# Mutating an antibody Fv against alanine racemase

The target is alanine racemase from Gammaproteobacteria, possibly just one domain of it.

Target sequence: MAGIATEDSICSGHDGFPPRKAVEGDASFIINGIPAHVDGMAWDFHSKPDNPPHNGVGIGEGSFFINGKPACLIGSPVSCGSVIATGDESFNIAG

Starting Fv, with VH and VL each numbered sequentially: VH: QVQLKESGPGLVAPSQSLSITCTVSGFSLTDNNVSWIRQPPGKGLEWLGVIWFAGDSEYNSAFLSRLSISKDNSKSQVFLKMNSLQTDDTAIYYCVRDQRRRLDVWGAGTTVTVSS VL: DVLMTQTPLSLPVSLGDQASISCRSSQSLQYSDGNYSLEWYLQKPGQSPQLLIYKASNRFSGVPDRFSGSGSGTDFTLKINRVEAEDLGLYYCFQNLYLPPTFGGGTKLEIK

Backbone model:
């Protein structure tokens, strides 16, 4: 069981790159006033000294779909190497 | 009632440092980013940098050597410091909430004049 | 840095006219999901800028439907269907896909 990711979710960061927020959500599926974050949706860019900035997309791999795309959850990967660290724990996806 | 309010010195002599405080209300700096933007008289908008919710900062490379941005989350304050001011640093300085790659709420701005 | 070129620099209109403002970027603003990271801001006389359009075509909350954004790749347009007095001021396009984020040079919408 893991809570659903939203457009206000925060990632863990990776390899010394600081945490960032999601920048997208699906406005047709709102949890506590915040759109859900699904597979392929963008995250803000991050950087560290001597490294170019980059960003990633959430990777939804579960069985719960919103408009044909799997939802991202707390613990889901971000394509840059981060994991999704926060979300809405009142909406949980069971296996 | 999301608000940002800049407080700066008004007049600064050349070669001196600029310090501006942005006080925010209606949102938390632990959940939100704040960007700094300036507008020289009769000119367009120029992005200076951002402080991310995580506490790290990113700067426009044109200002990297003389600009620093910091914050105090508990006081809801963001600080801009710029060294080695010249007359072409005269501008209105804005702090702006930067969320989801959007500059959605702007402060009223504070005018800084660099003059002898 | 991504160069944002706005035309025209000054756009004189009569009230009720349709207005069209162009913005071109030196690089594609298309994100991997097909959306465009381009915004439009209005600075009314004596005021701070305010967000009008995000992702090239989405109106921000409270923005009248006479404003519309369009475009793709490197070429973007803001249209005002029937200009009202409150629409007068400086218009800026803005990209926030590449660091540093950059503004266009501005377009002054003013009475003919």
């Amino acid at each position: 069981m893991a809570g659903i990711a939203t457009e206000d979710s925060i990632c863990s960061g990776h390899d010394g790159f600081p945490p960032r927020k999601a920048v997208e959500g699906d406005a047709s599926f709102i949890i506590n006033g915040i759109p859900a974050h699904v597979d392929g949706m963008a995250w803000d860019f991050h950087s560290k000294p001597d490294n170019p900035p980059h960003n990633g997309v959430g990777i939804g791999e579960g069985s719960f779909f919103i408009n044909g795309k799997p939802a991202c959850l707390i613990g889901s990967p971000v394509s840059c190497g981060s994991v999704i660290a926060t979300g809405d724990e009142s909406f949980n996806i069971a296996g | 009632q999301v608000q940002l309010k800049e407080s700066g010195p008004g007049l600064v002599a050349p070669s001196q440092s600029l310090s501006i405080t942005c006080t925010v209300s209606g949102f938390s700096l632990t959940d939100n980013n704040v960007s700094w933007i300036r507008q020289p008289p009769g000119k367009g908008l120029e992005w200076l940098g951002v402080i991310w919710f995580a506490g790290d900062s990113e700067y426009n490379s044109a200002f990297l050597s003389r600009l620093s941005i910091s914050k105090d989350n508990s006081k809801s304050q963001v600080f801009l410091k710029m060294n080695s001011l010249q007359t072409d640093d005269t501008a209105i300085y804005y702090c702006v909430r930067d969320q989801r790659r959007r500059l959605d709420v702007w402060g009223a701005g504070t005018t800084v004049t660099v003059s002898s | 840095d991504v160069l944002m070129t706005q035309t025209p620099l000054s756009l004189p209109v009569s009230l009720g006219d349709q207005a069209s403002i162009s913005c071109r970027s030196s690089q594609s603003l298309q994100y991997s999901d097909g959306n465009y990271s381009l915004e439009w801001y209005l600075q009314k006389p004596g005021q701070s800028p305010q967000l009008l359009i995000y992702k090239a075509s989405n109106r921000f909350s409270g923005v009248p439907d006479r404003f519309s954004g369009s475009g793709s790749g490197t070429d973007f347009t803001l249209k005002i269907n029937r200009v009202e007095a409150e629409d007068l001021g400086l218009y800026y396009c803005f990209q926030n896909l590449y660091l540093p984020p950059t503004f266009g040079g501005g377009t002054k919408l003013e009475i003919k």

Every structure here is a computed model of the complex, and every outcome is a prediction rather than a measurement.

## Step 1: Tyrosine in place of VH Glu58

VH Glu58, in CDR-H2, hydrogen-bonds to target Ser47. With tyrosine here, predicted affinity is higher, and this variant becomes the reference.

The ring lies against target Pro53, while VH Trp52 gains a hydrogen bond to target Asp44 and VL Tyr31 one to the backbone of target Gly56. Covering a proline with an aromatic face is probably worth more than the lost bond to serine.

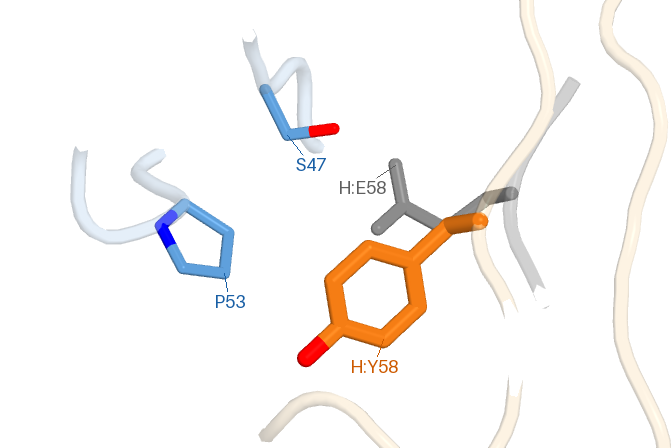
VH Glu58 to tyrosine beside target Ser47 and Pro53, with the old side chain gray, the new one orange and target residues blue. These views use one predicted model apiece and draw its polar contacts as dashes; the discussion ignores those that don't recur across predictions.

## Step 2: Leucine in place of VL Tyr31

VL Tyr31, in CDR-L1, touches target Ala42, Asn55, Gly56 and Val57, hydrogen-bonding to Asn55 and the Gly56 backbone. Leucine leaves predicted affinity about the same, so the reference stays.

The leucine only grazes target Glu24. The contacts do not explain why losing so much costs so little.

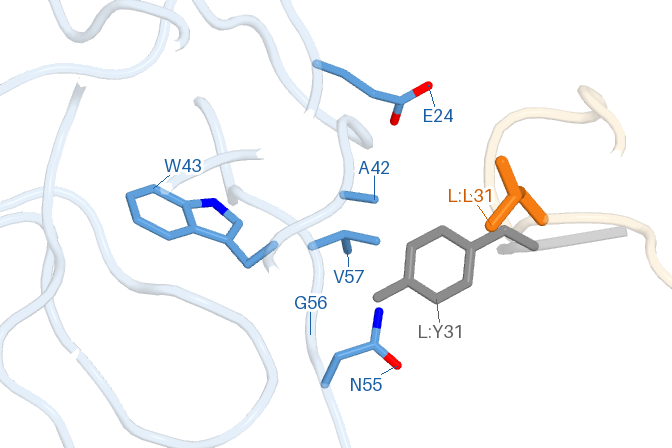
VL Tyr31 to leucine, with target Glu24, Ala42 and Asn55 to Val57.

## Step 3: Isoleucine in place of VH Asp56, lysine in place of VH Arg100

VH Asp56 rests on target Pro18 and forms a salt bridge with Arg20. VH Arg100, in CDR-H3, lies against target Glu7 and Val23 and pairs with both Glu7 and Asp8. The modelled interaction gets much weaker, and the pair is dropped.

The Fv cannot be placed reliably. Isoleucine removes a charge, and lysine may bridge two carboxylates less well than arginine, but their effects cannot be separated.

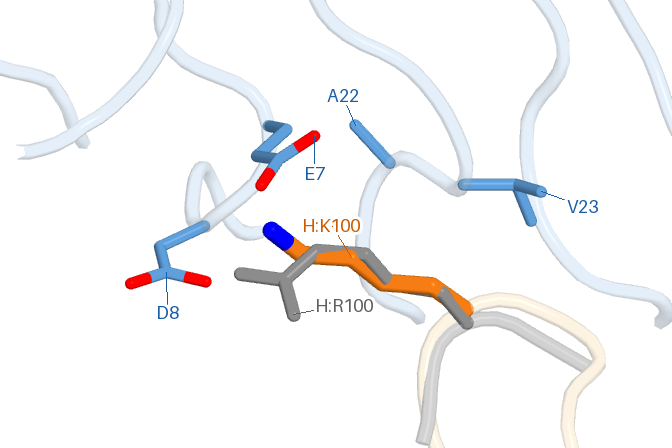
VH Arg100 to lysine, laid onto the reference pose near target Glu7, Asp8 and Val23.

## Step 4: Phenylalanine in place of VH Arg101

VH Arg101, also in CDR-H3, lies across target Val23, Asp44 and Phe45. Phenylalanine is expected to hurt, and arginine stays.

The pose becomes uncertain. A ring might suit the two hydrophobic neighbours, but it probably serves target Asp44 poorly compared with a positive charge.

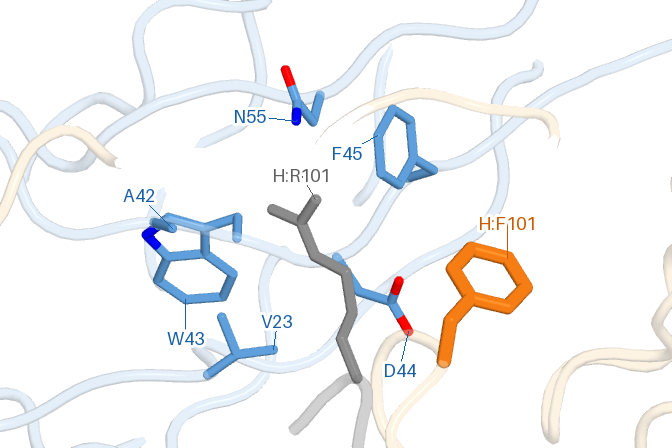
VH Arg101 to phenylalanine, with target Val23, Asp44 and Phe45.

## Step 5: Tyrosine in place of VH Asp31, phenylalanine in place of VL Tyr98

VH Asp31, in CDR-H1, makes a backbone hydrogen bond to target Lys21, and VL Tyr98, in CDR-L3, just brushes target Phe45. Predicted affinity falls sharply, so neither mutation is kept.

No dependable pose emerges. Added bulk near target Lys21 could be responsible, as could the missing VL hydroxyl.

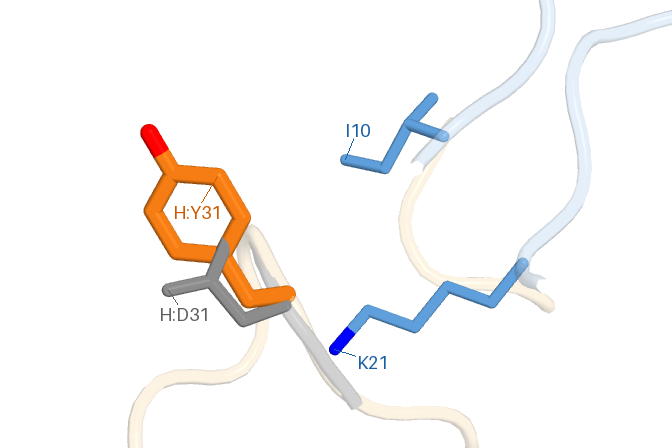
VH Asp31 to tyrosine, laid onto the reference pose near target Ile10 and Lys21.

## Step 6: Glutamine in place of VH Asp56, isoleucine in place of VL Tyr31

These mutations replace the VH partner of target Pro18 and Arg20, and the VL ring that meets target Ala42 and Asn55 to Val57. Together they are expected to hurt badly, and the reference stands.

The model settles on no clear arrangement. Since VL position 31 tolerated leucine, the lost aspartate is the likelier cause, though branched isoleucine may also fit poorly.

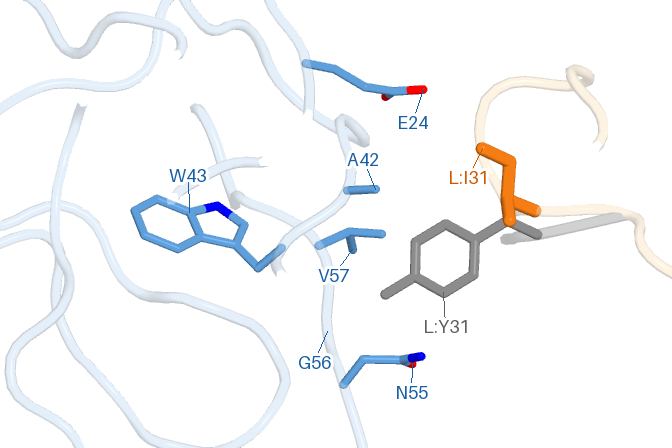
VL Tyr31 to isoleucine, laid onto the reference pose near target Glu24, Ala42 and Asn55 to Val57.

## Step 7: Glutamate in place of VL Asp33, tyrosine in place of VL Leu99

VL Asp33 sits close to the like-charged target Glu24, while VL Leu99 lies against target Phe45 and Pro53. The modelled interaction gets stronger, and both mutations enter the reference.

VL Glu33 makes no lasting target contact, and VL Tyr99 keeps both of leucine's partners. VL Tyr31 shifts its hydrogen bonding from target Asn55 to Glu24, and VH Phe53 loses touch with target Ile10 and Lys21. Reduced repulsion, better ring packing or both could account for the gain.

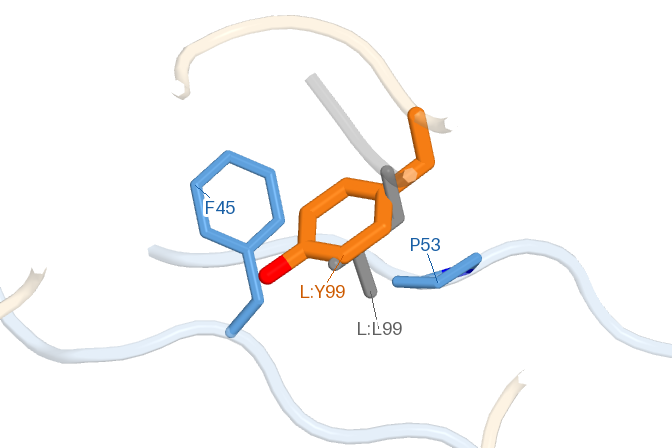
VL Leu99 to tyrosine, with target Phe45 and Pro53.

## Step 8: Threonine in place of VH Asp56

This time the aspartate facing target Pro18 and Arg20 changes alone. Predicted affinity is far lower, and the mutation is discarded.

The pose is again unreliable. All three neutral replacements appear in much weaker predicted complexes, and this one isolates the position, suggesting that the salt bridge to target Arg20 is an anchor.

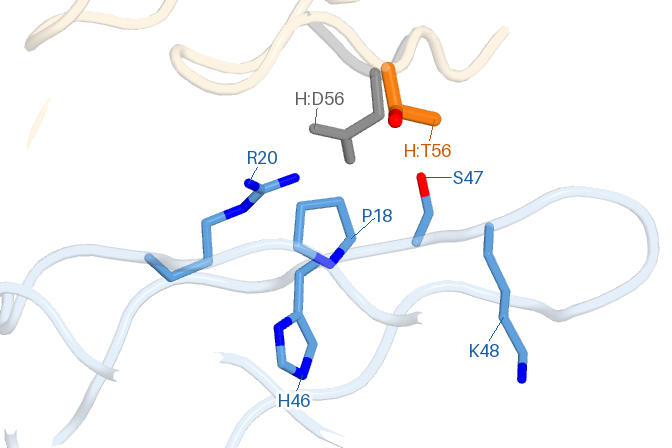
VH Asp56 to threonine, laid onto the reference pose near target Pro18 and Arg20.

## Step 9: Glycine in place of VH Arg102

VH Arg102 makes only glancing contact with target Val23. With glycine, the modelled interaction weakens greatly, so arginine remains.

The complex is poorly defined, which so small a contact cannot explain. Glycine may loosen CDR-H3 and unsettle the two arginines preceding it.

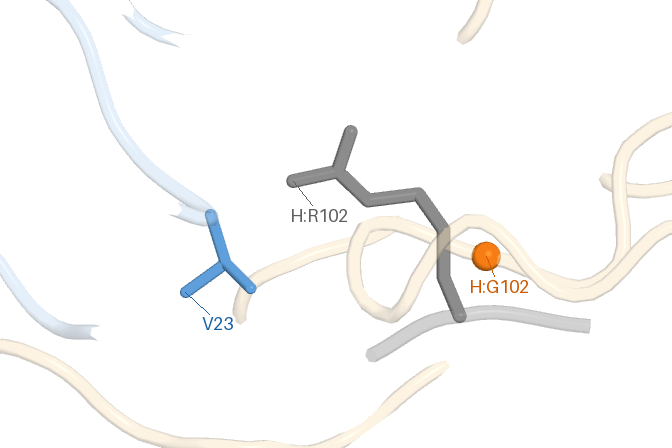
VH Arg102 to glycine, with target Val23.

## Step 10: Lysine in place of VH Tyr58

The tyrosine introduced in step 1 covers target Pro53. A large drop in predicted affinity follows its replacement, and the reference is unchanged.

There is no trustworthy pose to inspect. Tyrosine now outranks both glutamate and lysine here, which suggests that this spot prefers a ring to a flexible charged chain.

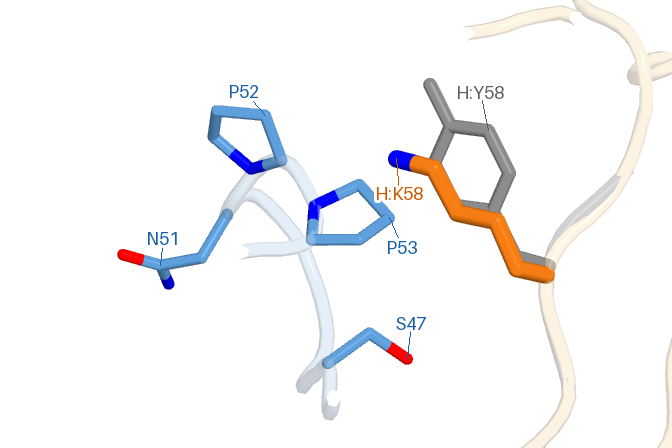
VH Tyr58 to lysine, laid onto the reference pose near target Ser47 and Pro53.

## Step 11: Asparagine in place of VL Lys55

VL Lys55, in CDR-L2, forms a salt bridge with target Glu24. Asparagine lowers predicted affinity and is not kept.

The shorter, neutral side chain has no stable hold on the target. VH Phe53 regains target Ile10, but that apparently does not make up for the lost ion pair.

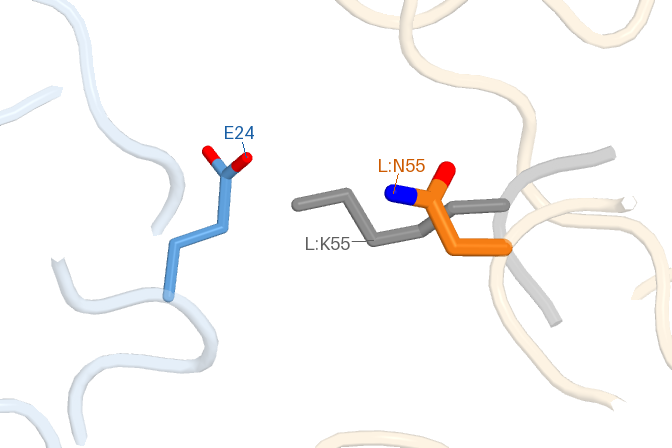
VL Lys55 to asparagine, with target Glu24.

## Step 12: Glutamine in place of VL Ser32

VL Ser32 only skims target Gly40. The modelled interaction is essentially unchanged with glutamine, and serine stays.

Glutamine hydrogen-bonds to the backbone of target Gly40, and VH Arg101 picks up a salt bridge with target Asp44. The new hydrogen bond may only repay the cost of ordering and desolvating a longer side chain.

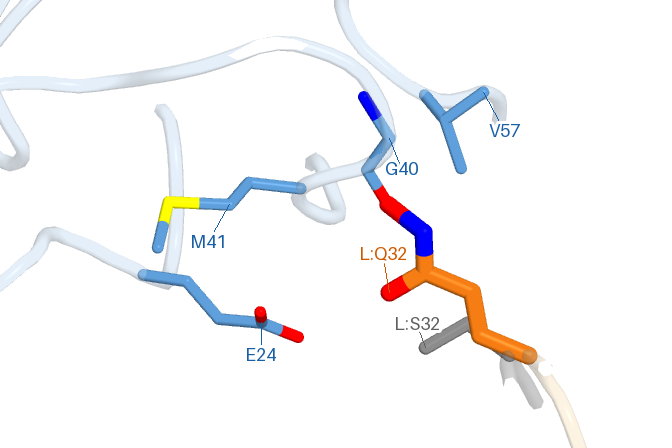
VL Ser32 to glutamine, with target Glu24 and Gly40.

## Step 13: Valine in place of VH Ala54

VH Ala54, in CDR-H2, lightly touches target Pro18, Pro19 and Arg20. Valine is expected to help, and it joins the reference.

Its own contacts remain slight. Next door, VH Phe53 trades target Pro19 for Ile10 and Lys21, and VH Arg101 forms its salt bridge with target Asp44. That bridge also appeared in step 12 without benefit, so reseating the phenylalanine is the more plausible explanation.

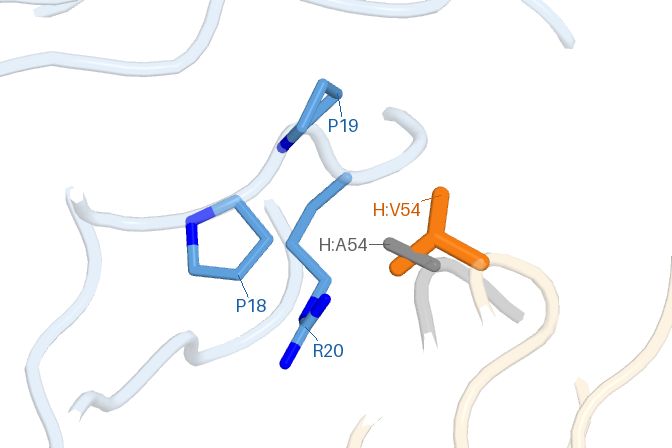
VH Ala54 to valine, with target Pro18, Pro19 and Arg20.

## Step 14: Leucine in place of VL Tyr31, valine in place of VL Leu97

VL Tyr31 now lies against target Glu24 and Ala42 and hydrogen-bonds to Glu24. VL Leu97 is at the fringe of target Phe45. Predicted affinity rises, and both mutations are carried forward.

VL Leu31 keeps both neighbours, while VL Val97 remains marginal. VL Ser32 takes over the hydrogen bond to target Glu24, and VL Lys55 settles against that residue, perhaps enclosing it better. Leucine alone was neutral in step 2, but on a different background, so neither mutation can take the credit.

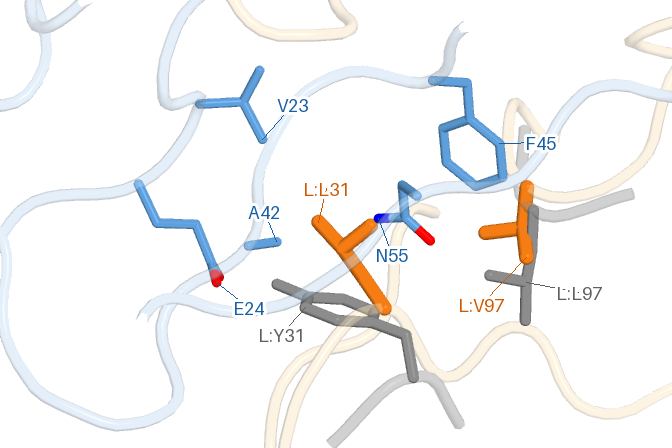
VL Tyr31 to leucine and VL Leu97 to valine, with target Glu24, Ala42 and Phe45.

## Step 15: Lysine in place of VH Arg101

VH Arg101 spans target Val23, Asp44 and Phe45, with a salt bridge to Asp44. Lysine makes no appreciable difference to predicted affinity, and the reference keeps arginine.

Lysine retains the salt bridge and both hydrophobic contacts, and VH Val54 moves against target Pro19. A positive charge on a long aliphatic stem appears sufficient.

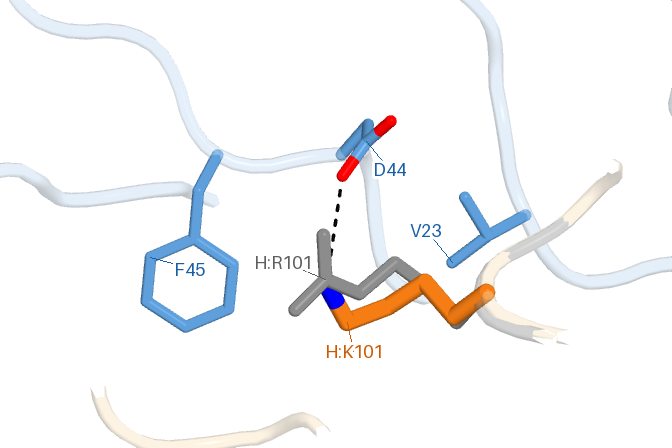
VH Arg101 to lysine, with target Val23, Asp44 and Phe45.

## Step 16: Tyrosine in place of VH Arg101

The same arginine, paired with target Asp44 between Val23 and Phe45, now becomes tyrosine. The modelled interaction is far weaker, and arginine is retained.

The binding mode is left unresolved. Both aromatic replacements lower predicted affinity while lysine preserves it, pointing to a need for charge and perhaps flexibility.

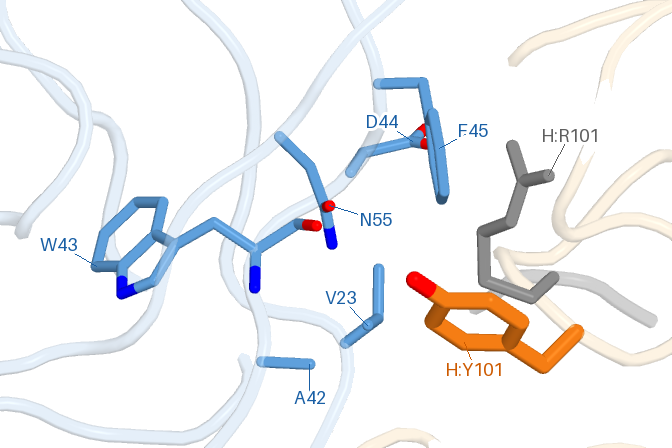
VH Arg101 to tyrosine, laid onto the reference pose near target Val23, Asp44 and Phe45.

## The resulting design

The best design is the reference from step 14, carrying VH Val54 and Tyr58 and VL Leu31, Glu33, Val97 and Tyr99. Its interface is modelled with confidence, and its predicted affinity is far higher than that of the starting Fv.

Its sequences: VH: QVQLKESGPGLVAPSQSLSITCTVSGFSLTDNNVSWIRQPPGKGLEWLGVIWFVGDSYYNSAFLSRLSISKDNSKSQVFLKMNSLQTDDTAIYYCVRDQRRRLDVWGAGTTVTVSS VL: DVLMTQTPLSLPVSLGDQASISCRSSQSLQLSEGNYSLEWYLQKPGQSPQLLIYKASNRFSGVPDRFSGSGSGTDFTLKINRVEAEDLGLYYCFQNVYYPPTFGGGTKLEIK

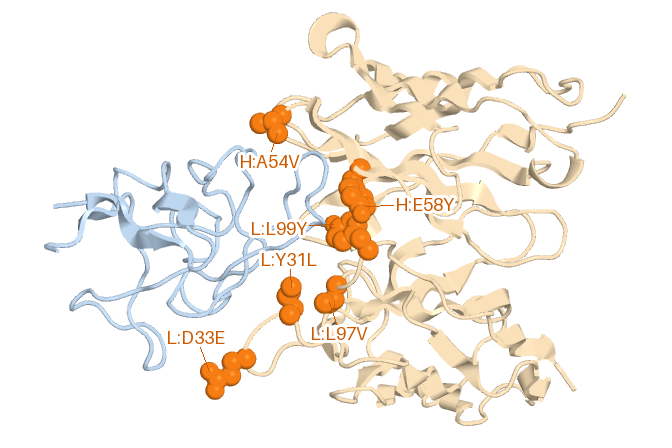
The final complex, with the target pale blue, the Fv pale orange and side chains that differ from the start as orange spheres.

## What this target wants

The predictions favor complementary charges across the target's loops: aspartate at VH 56 for target Arg20, arginine or lysine at VH 101 for target Asp44, and lysine at VL 55 for target Glu24. VH Arg100 pairs with target Glu7 and Asp8, though it was never changed alone.

They also favor rings on the hydrophobic patches, with VH Tyr58 over target Pro53 and, less certainly, VL Tyr99 against target Phe45 and Pro53. VH Trp52 and Phe53, both untested, cover the region around target Arg20, with valine preferred to alanine beside them at VH 54. VL 31 accepts tyrosine or leucine.

The models argue against neutral residues at VH 56 or VL 55, aromatics at VH 101, charged chains at VH 58 and glycine at VH 102, where even a residue with little target contact appears to matter.